Student: How does a nanobody grip a surface that mixes greasy side chains with charged ones, when covering the first can cost the second their water? My target is an EthD domain-containing protein from the Leotiomyceta fungi.

Target: MSVYIYVSYPRKEGATFNMDYYLTTHMKIVDTHWRPYGMKSWSVVEFPPNDPSGMHVQAIMLWDSVEAFEKAIAANIPEVMEDLQYYSSEPPVRWYGNVAKTSGEGI

Starting nanobody: QVQLQESGGGLVQPGGSLRLSCAASGSTISTYIMGWYRQAPGKQRELVAAILTSGKTYYADSVKGRFTISRDNAKNTVYLQMNSLKPEDTAVYYCTAIDYLNLVFYWGQGTQVTVSS

Here is the predicted structure of the unmutated complex.
């Protein structure tokens, strides 16, 4: 069953996030290394400054299954797994949900 | 957090068998990916086998058909049965518990496996 994996970076006083690096370099690394494991597509959302949720940046990935994501994580690919230090001062929060229904092209 | 202790390594002749054990403490293993990784001198650490949170197993191509990962939740222990061992299997073997949502790897100290005549 397909899943969306959410990688979320909340706004936090003093935190830094390099959006240009994230969009141009980090996501290219992710796309190169994780697509063979079953990552289908991704989007990155930048939230408005006054967003009530307090969220800053969120990556949304469509995967073939949670097991496919687990396998990619277990592969422990250094280029992906060690890249956080180059774009974010804070670790993200992650969760997933099973795709119950889709209309049109997925994200 | 979770602490991992490997055992069962040693010297074995080609074609022989070994069974590695990984005892976990501090947390139950049922919510982690449990894995075995190995690192030979001068090489990168590589995934050998994993048992996913669902219980589904995954193996590197180089060990498929020879190695079997298993889990005993009652003993909070993971095993790697290694059969038909080859000299190229010589490495330090590490047990790992992986929190795949937080991307946290908990590593054991490693156990040496040497396959030699």
């Amino acid at each position: 069953m397909s899943v969306y994996i959410y990688v979320s970076y909340p706004r936090k006083e003093g935190a830094t996030f390099n959006m240009d690096y994230y969009l141009t370099t980090h996501m290219k690394i992710v796309d190169t290394h994780w697509r063979p494991y079953g990552m289908k597509s991704w989007s990155v959302v930048e939230f408005p400054p006054n967003d009530p949720s307090g969220m800053h940046v969120q990556a949304i990935m469509l995967w073939d299954s949670v097991e496919a994501f687990e396998k990619a994580i277990a592969a422990n690919i250094p280029e992906v797994m060690e890249d956080l230090q180059y774009y974010s001062s804070e670790p993200p929060v992650r969760w997933y949900g099973n795709v119950a229904k889709t209309s049109g092209e997925g994200i | 957090q979770v602490q991992l202790q490997e055992s069962g390594g040693g010297l074995v002749q080609p074609g022989g068998s070994l069974r590695l054990s990984c005892a976990a403490s501090g947390s139950t293993i049922s919510t982690y990916i449990m894995g075995w990784y190995r690192q030979a001198p001068g090489k990168q650490r590589e995934l050998v086998a994993a048992i996913l949170t669902s219980g589904k197993t995954y193996y590197a191509d180089s060990v498929k058909g020879r190695f079997t990962i298993s889990r005993d939740n009652a003993k909070n222990t993971v095993y790697l049965q290694m059969n038909s061992l080859k000299p190229e299997d010589t490495a330090v073997y590490y047990c790992t518990a992986i929190d795949y949502l937080n991307l946290v790897f908990y590593w054991g100290q490693g156990t040496q496996v040497t396959v030699s005549s």

Tutor: The site is mostly helical, with nonpolar target residues such as Phe69, Ile73 and Ala74 among charged Glu67, Glu70 and Lys71, plus a strand carrying Arg94. Numbering is sequential along each chain, not by an antibody scheme. All structures and effects here are computed, so real binding may differ.

Student: With the starting nanobody as our working design, what about p.Thr53Leu? This CDR2 threonine touches target Glu70 and hydrogen-bonds to it, backbone included.

Tutor: Predicted affinity falls. Leucine still touches Glu70, but the hydrogen bonds disappear, probably leaving the carboxylate covered without a polar partner.

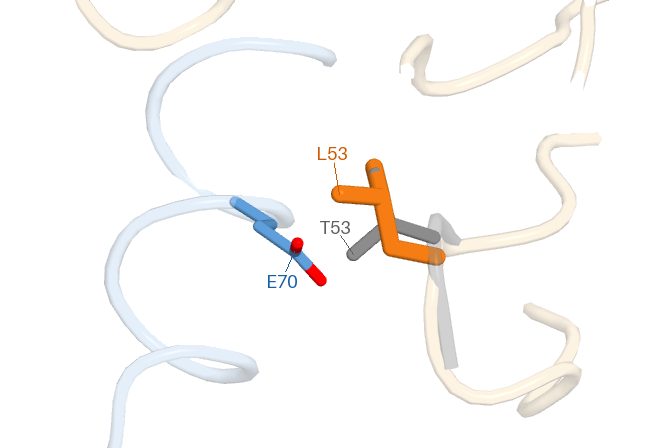
Binder p.Thr53Leu beside target Glu70, with the old side chain gray, the new one orange and target residues blue. Only one of the repeated predictions is pictured each time, with dashes for its possible hydrogen bonds; some don't hold up in repeat predictions, and the text doesn't count them.

Student: And p.Phe105Tyr? In CDR3, Phe105 lies against target Ile73, Asn76 and Met81.

Tutor: That candidate comes out behind in the prediction. Tyrosine keeps Asn76 and Met81 but trades packing on Ile73 for a hydrogen bond to its backbone, apparently a poor exchange.

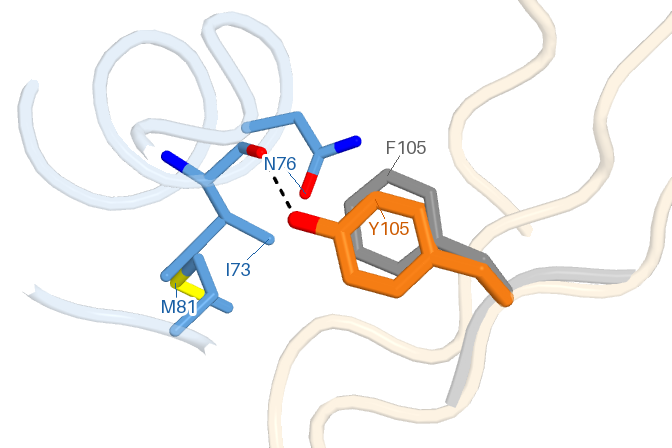
Binder p.Phe105Tyr with target Ile73, Asn76 and Met81.

Student: Nearby, Leu103 meets target Ile73, Met81 and Arg94. What does p.Leu103Trp do?

Tutor: It is predicted to destabilize the complex. Tryptophan keeps those partners and adds target Trp34, so lost contacts are not the explanation. Its rigid bulk may fit awkwardly.

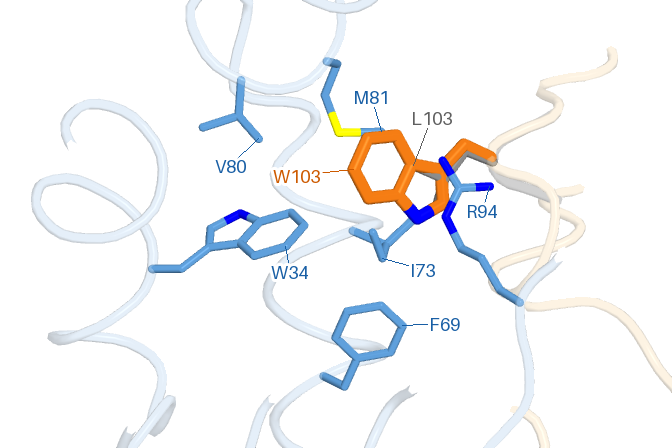
Binder p.Leu103Trp among target Trp34, Ile73, Met81 and Arg94.

Student: What about p.Tyr100Glu, where the CDR3 ring covers target Val66, Phe69, Glu70 and Ile73?

Tutor: Computed binding goes down sharply. Only the Glu70 contact survives, now between like charges. Repulsion and lost nonpolar packing probably both contribute.

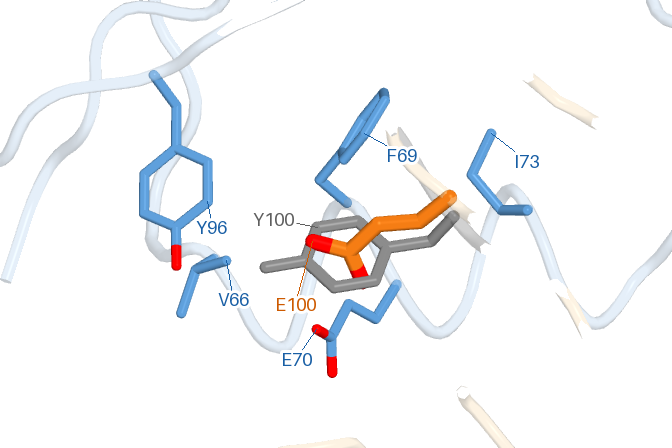
Binder p.Tyr100Glu with target Val66, Phe69, Glu70 and Ile73.

Student: Ile33 in CDR1 also rests on target Glu70. How does p.Ile33Arg fare?

Tutor: It is predicted to be strongly deleterious. The nanobody has no reliable placement, so contacts cannot explain it. Perhaps arginine is too long for this spot, despite its complementary charge.

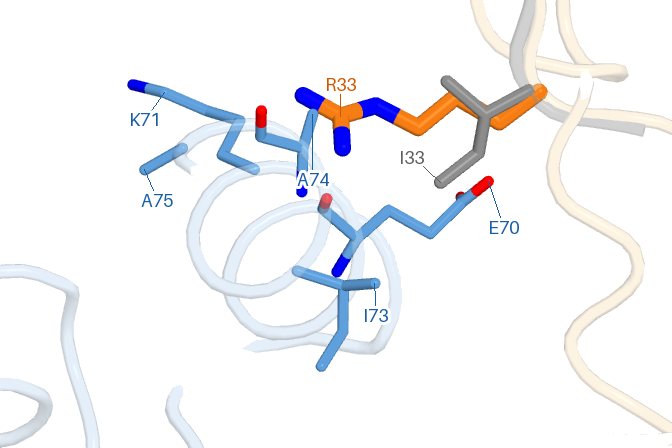
Binder p.Ile33Arg, overlaid on the working design's pose, near target Glu70, Ile73 and Ala74.

Student: Consider p.Tyr100Ile + p.Leu101Pro + p.Leu103Ile. Tyr100 and Leu103 cover the nonpolar patch around target Ile73, while Leu101 touches target Arg94 and hydrogen-bonds to it through the backbone.

Tutor: Predicted affinity falls. Ile100 loses target Val66 and Phe69, Ile103 loses Met81, and Pro101, which lacks a backbone NH, only grazes Arg94, without the bond. Binder Lys56 gains a salt bridge to target Glu67, seemingly too little compensation. No single mutation can be blamed.

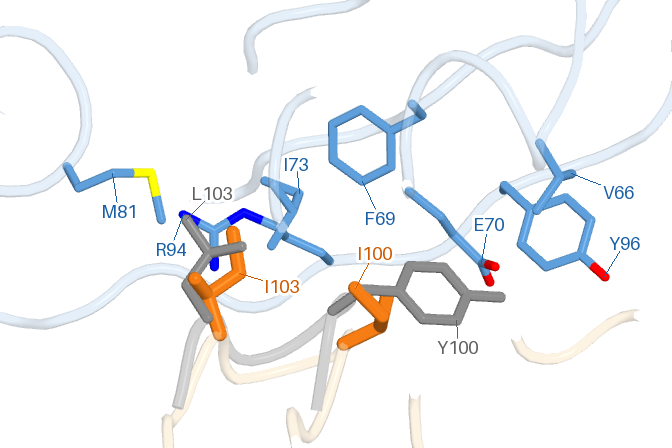
Binder p.Tyr100Ile + p.Leu103Ile with target Val66, Phe69, Ile73, Met81 and Arg94.

Student: And p.Leu101Val alone, at that link to target Arg94?

Tutor: The mutation is predicted to be deleterious. Valine touches target Arg94 and Tyr96, and binder Tyr100 also reaches Tyr96, but the backbone hydrogen bond is gone. Branching close to the backbone may shift the loop.

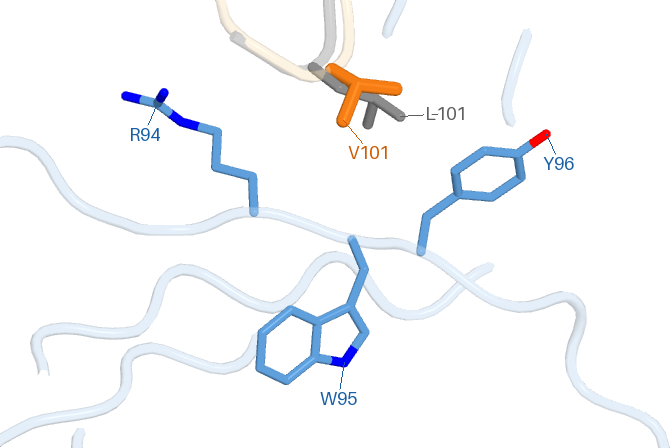
Binder p.Leu101Val beside target Arg94, Trp95 and Tyr96.

Student: Ala50 in CDR2 just brushes target Ala74. What happens with p.Ala50Trp?

Tutor: It comes out far behind in the prediction. Tryptophan contacts target Ala74 and Ala75, and binder Phe105 gains Ala74 but loses target Met81. Framework Leu47 loses Ala74 too. The large ring probably displaces its neighbors.

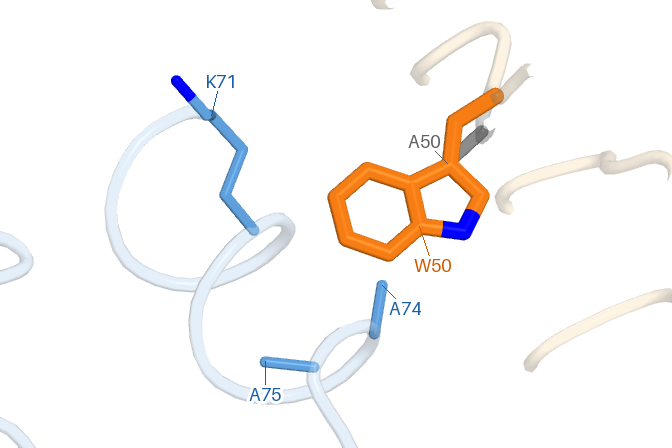
Binder p.Ala50Trp near target Lys71, Ala74 and Ala75.

Student: How about p.Tyr58Asp? This CDR2 tyrosine leans on target Lys71.

Tutor: Computed binding goes up, and this becomes the working design. Aspartate still touches Lys71. A negative charge plausibly suits the lysine, though no salt bridge appears, so the contacts leave the reason open.

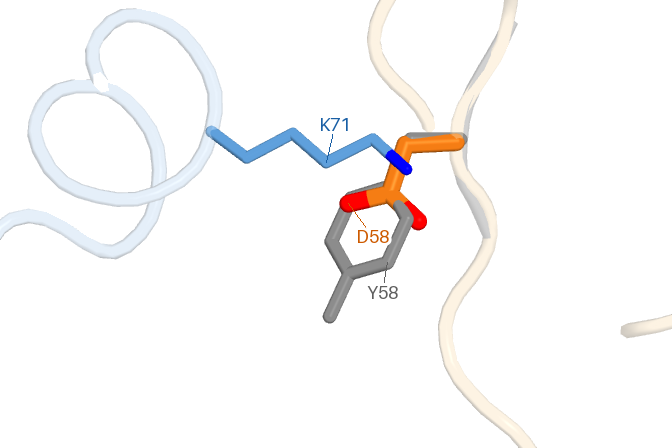
Binder p.Tyr58Asp beside target Lys71.

Student: Take p.Leu52Phe + p.Lys56Ala + p.Leu103Asn. In CDR2, Leu52 now spans target Glu67, Glu70 and Lys71, and Lys56 grazes Glu67. Leu103 meets target Ile73, Met81 and Arg94.

Tutor: Together they are predicted to destabilize the complex. Phe52 and Ala56 keep their predecessors' contacts, but polar Asn103 retains only Arg94. The backbone bond to Arg94 passes from binder Leu101 to Tyr100, while binder Ser54 and Asp58 lose Glu67 and Lys71, respectively. Lost nonpolar packing is a plausible cause, though not isolated.

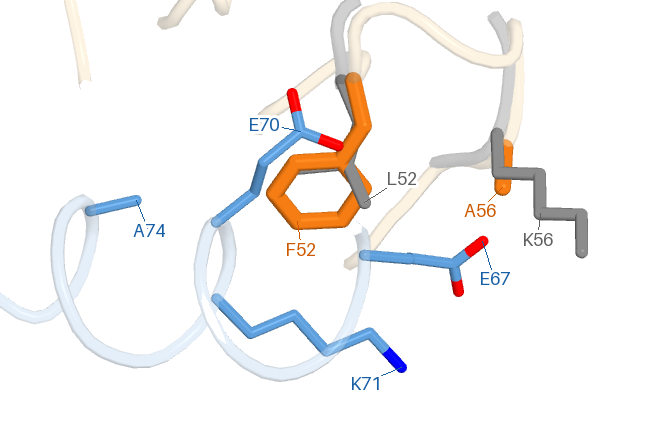
Binder p.Leu52Phe + p.Lys56Ala with target Glu67, Glu70 and Lys71.

Student: What of p.Ile33Arg + p.Leu52Asn + p.Tyr100Val? All three original residues touch target Glu70, and Tyr100 also covers the nonpolar patch.

Tutor: Predicted affinity falls steeply, and no dependable binding arrangement emerges. Arg33 did the same alone, so it may suffice here, leaving the others' effects unknown.

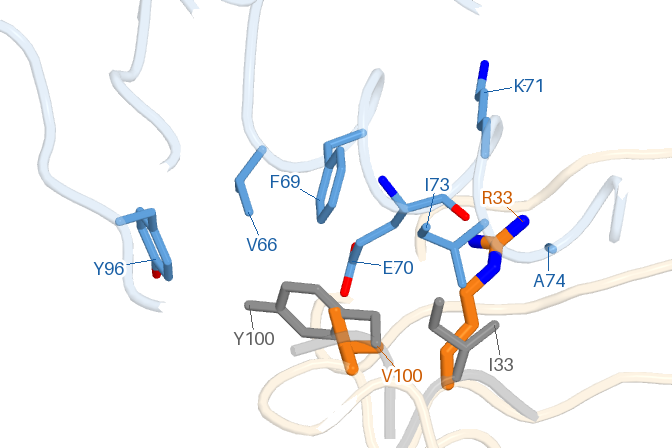
Binder p.Tyr100Val + p.Ile33Arg, overlaid on the working design's pose, near target Phe69, Glu70 and Ile73.

Student: And p.Tyr100Phe + p.Leu101Phe + p.Phe105Leu? Tyr100 covers target Val66, Phe69, Glu70 and Ile73; Leu101 holds Arg94 and now touches Trp95; Phe105 meets Ile73, Asn76 and Met81.

Tutor: This set is predicted to be strongly deleterious. Phe100 trades Ile73 for target Tyr96, Phe101 keeps only the backbone bond, and Leu105 keeps only Asn76. Binder Ile33 and Ile98 pick up Ile73, but Leu52 and Ser54 lose target Lys71 and Glu67, respectively. The interface seems to shift, with no one mutation clearly responsible.

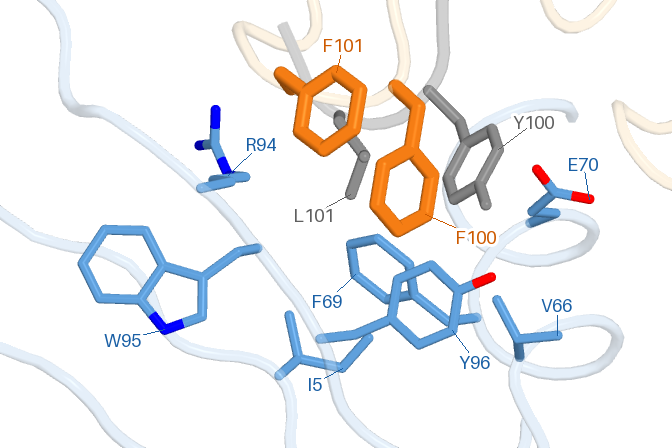
Binder p.Tyr100Phe + p.Leu101Phe with target Phe69, Arg94, Trp95 and Tyr96.

Student: What about p.Ile33Phe + p.Ala50Leu + p.Lys56Arg? Ile33 rests on target Glu70, while Ala50 and Lys56 lightly touch target Ala74 and Glu67, respectively.

Tutor: Computed binding goes down a long way. Phe33 adds target Ile73 and Ala74, Leu50 presses on Ala74, Arg56 forms a salt bridge with Glu67, and binder Ser54 hydrogen-bonds to it. Yet binder Leu47 loses Ala74 and Phe105 loses target Met81, just as with Trp50. That suggests crowding at position 50, without proving it.

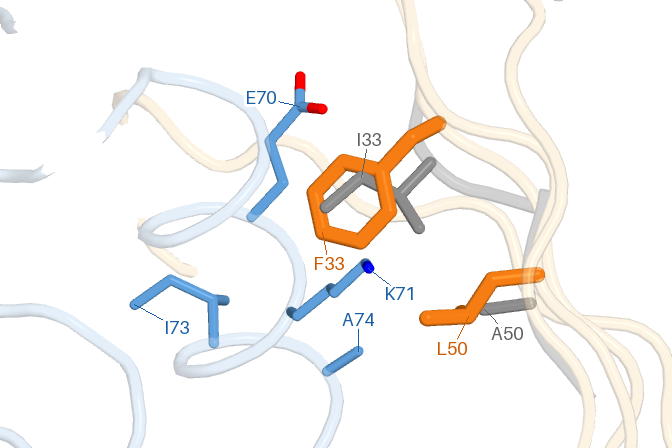
Binder p.Ile33Phe + p.Ala50Leu near target Glu70, Ile73 and Ala74.

Student: And p.Tyr100Phe by itself, at the ring over target Val66, Phe69, Glu70 and Ile73?

Tutor: It is predicted to stabilize the complex and joins Asp58 in the working design. Phenylalanine keeps those contacts and adds target Tyr96. Dropping the hydroxyl probably suits this largely nonpolar patch. The earlier triple's setback therefore likely came from its other mutations or their combination.

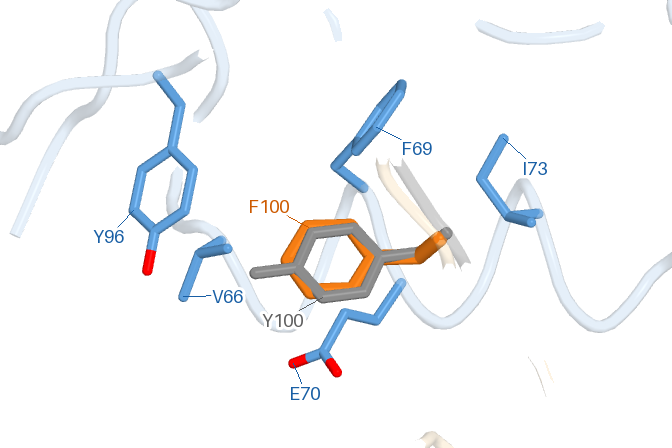
Binder p.Tyr100Phe with target Val66, Phe69, Glu70, Ile73 and Tyr96.

Student: Lys56 now lies against target Glu67. What does p.Lys56Glu do?

Tutor: It is predicted to be neutral, so the working design keeps lysine. Glutamate forms a salt bridge with target Lys71 but also sits against like-charged Glu67, and the effects may cancel.

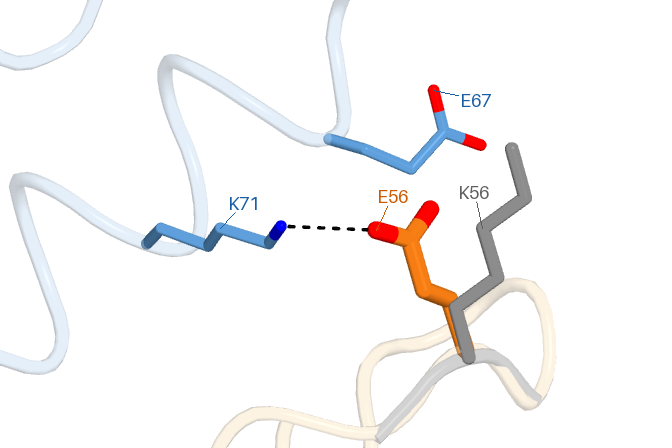
Binder p.Lys56Glu with target Glu67 and Lys71.

Student: How does p.Leu52Glu + p.Lys56Arg + p.Asn102Asp fare? Leu52 spans target Glu67, Glu70 and Lys71, Lys56 touches Glu67, and Asn102 in CDR3 skims target Arg94.

Tutor: The candidate comes out far behind in the prediction. Glu52 loses Lys71 and sits near negative Glu70, Arg56 leaves Glu67 and approaches positive Lys71, and binder Ser54 loses Glu67. Asp102 still only skims Arg94. Repulsion is a likely cause, though the shares cannot be separated.

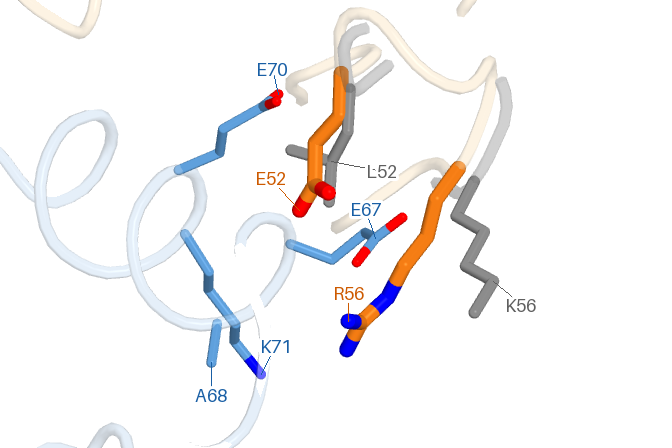
Binder p.Leu52Glu + p.Lys56Arg near target Glu67, Glu70 and Lys71.

Student: And p.Thr31Lys + p.Asn102Lys + p.Leu103Met? Thr31 in CDR1 has no lasting target contact, Asn102 skims target Arg94, and Leu103 meets target Ile73, Met81 and Arg94.

Tutor: Predicted affinity rises, and the working design takes all three. Neither lysine gains a contact, while Met103 keeps leucine's partners and adds target Trp34 and Phe69. A flexible nonpolar chain may fit where tryptophan is awkward, but no candidate isolates methionine's contribution.

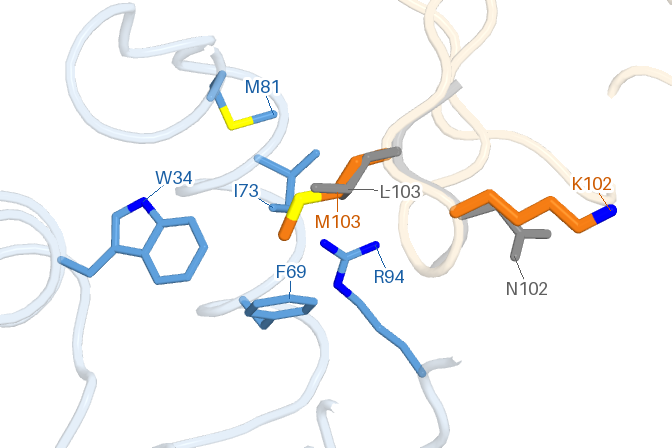
Binder p.Leu103Met + p.Asn102Lys with target Trp34, Phe69, Ile73, Met81 and Arg94.

Student: Which design is best overall?

Tutor: The one carrying p.Thr31Lys + p.Tyr58Asp + p.Tyr100Phe + p.Asn102Lys + p.Leu103Met. It comes out far ahead of the start in the prediction, with a confidently modelled interface.

Its sequence: QVQLQESGGGLVQPGGSLRLSCAASGSTISKYIMGWYRQAPGKQRELVAAILTSGKTDYADSVKGRFTISRDNAKNTVYLQMNSLKPEDTAVYYCTAIDFLKMVFYWGQGTQVTVSS

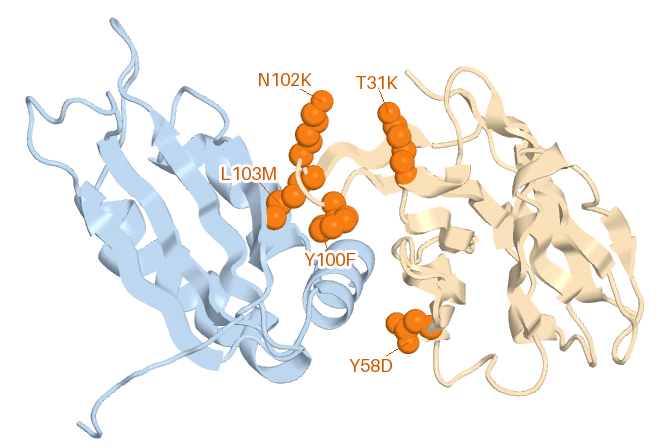
The whole final complex, with the target pale blue, the binder pale orange and side chains that differ from the start as orange spheres.

Student: So what does this target want from a binder?

Tutor: The predictions favor a nonpolar CDR3 over the patch around target Phe69, Ile73 and Met81: phenylalanine rather than tyrosine at binder positions 100 and 105, and methionine at 103, at least alongside the new lysines. Binder Leu101 supplies a backbone hydrogen bond to target Arg94.

Along the helix, they favor binder Thr53 hydrogen-bonding to target Glu70, aliphatic Ile33 and Leu52 beside it, and Asp58 near target Lys71. Target Ala74 is held by binder Leu47 and Ile98, with framework Tyr37 bonding to its backbone, and binder position 50 appears best kept small.

They disfavor acidic side chains facing target Glu70, arginine at binder position 33, bulk at 50, tryptophan at 103, and losing the hydrogen bonds at 53 or 101. An added contact or salt bridge is not enough for predicted binding to improve, especially when it disturbs existing packing.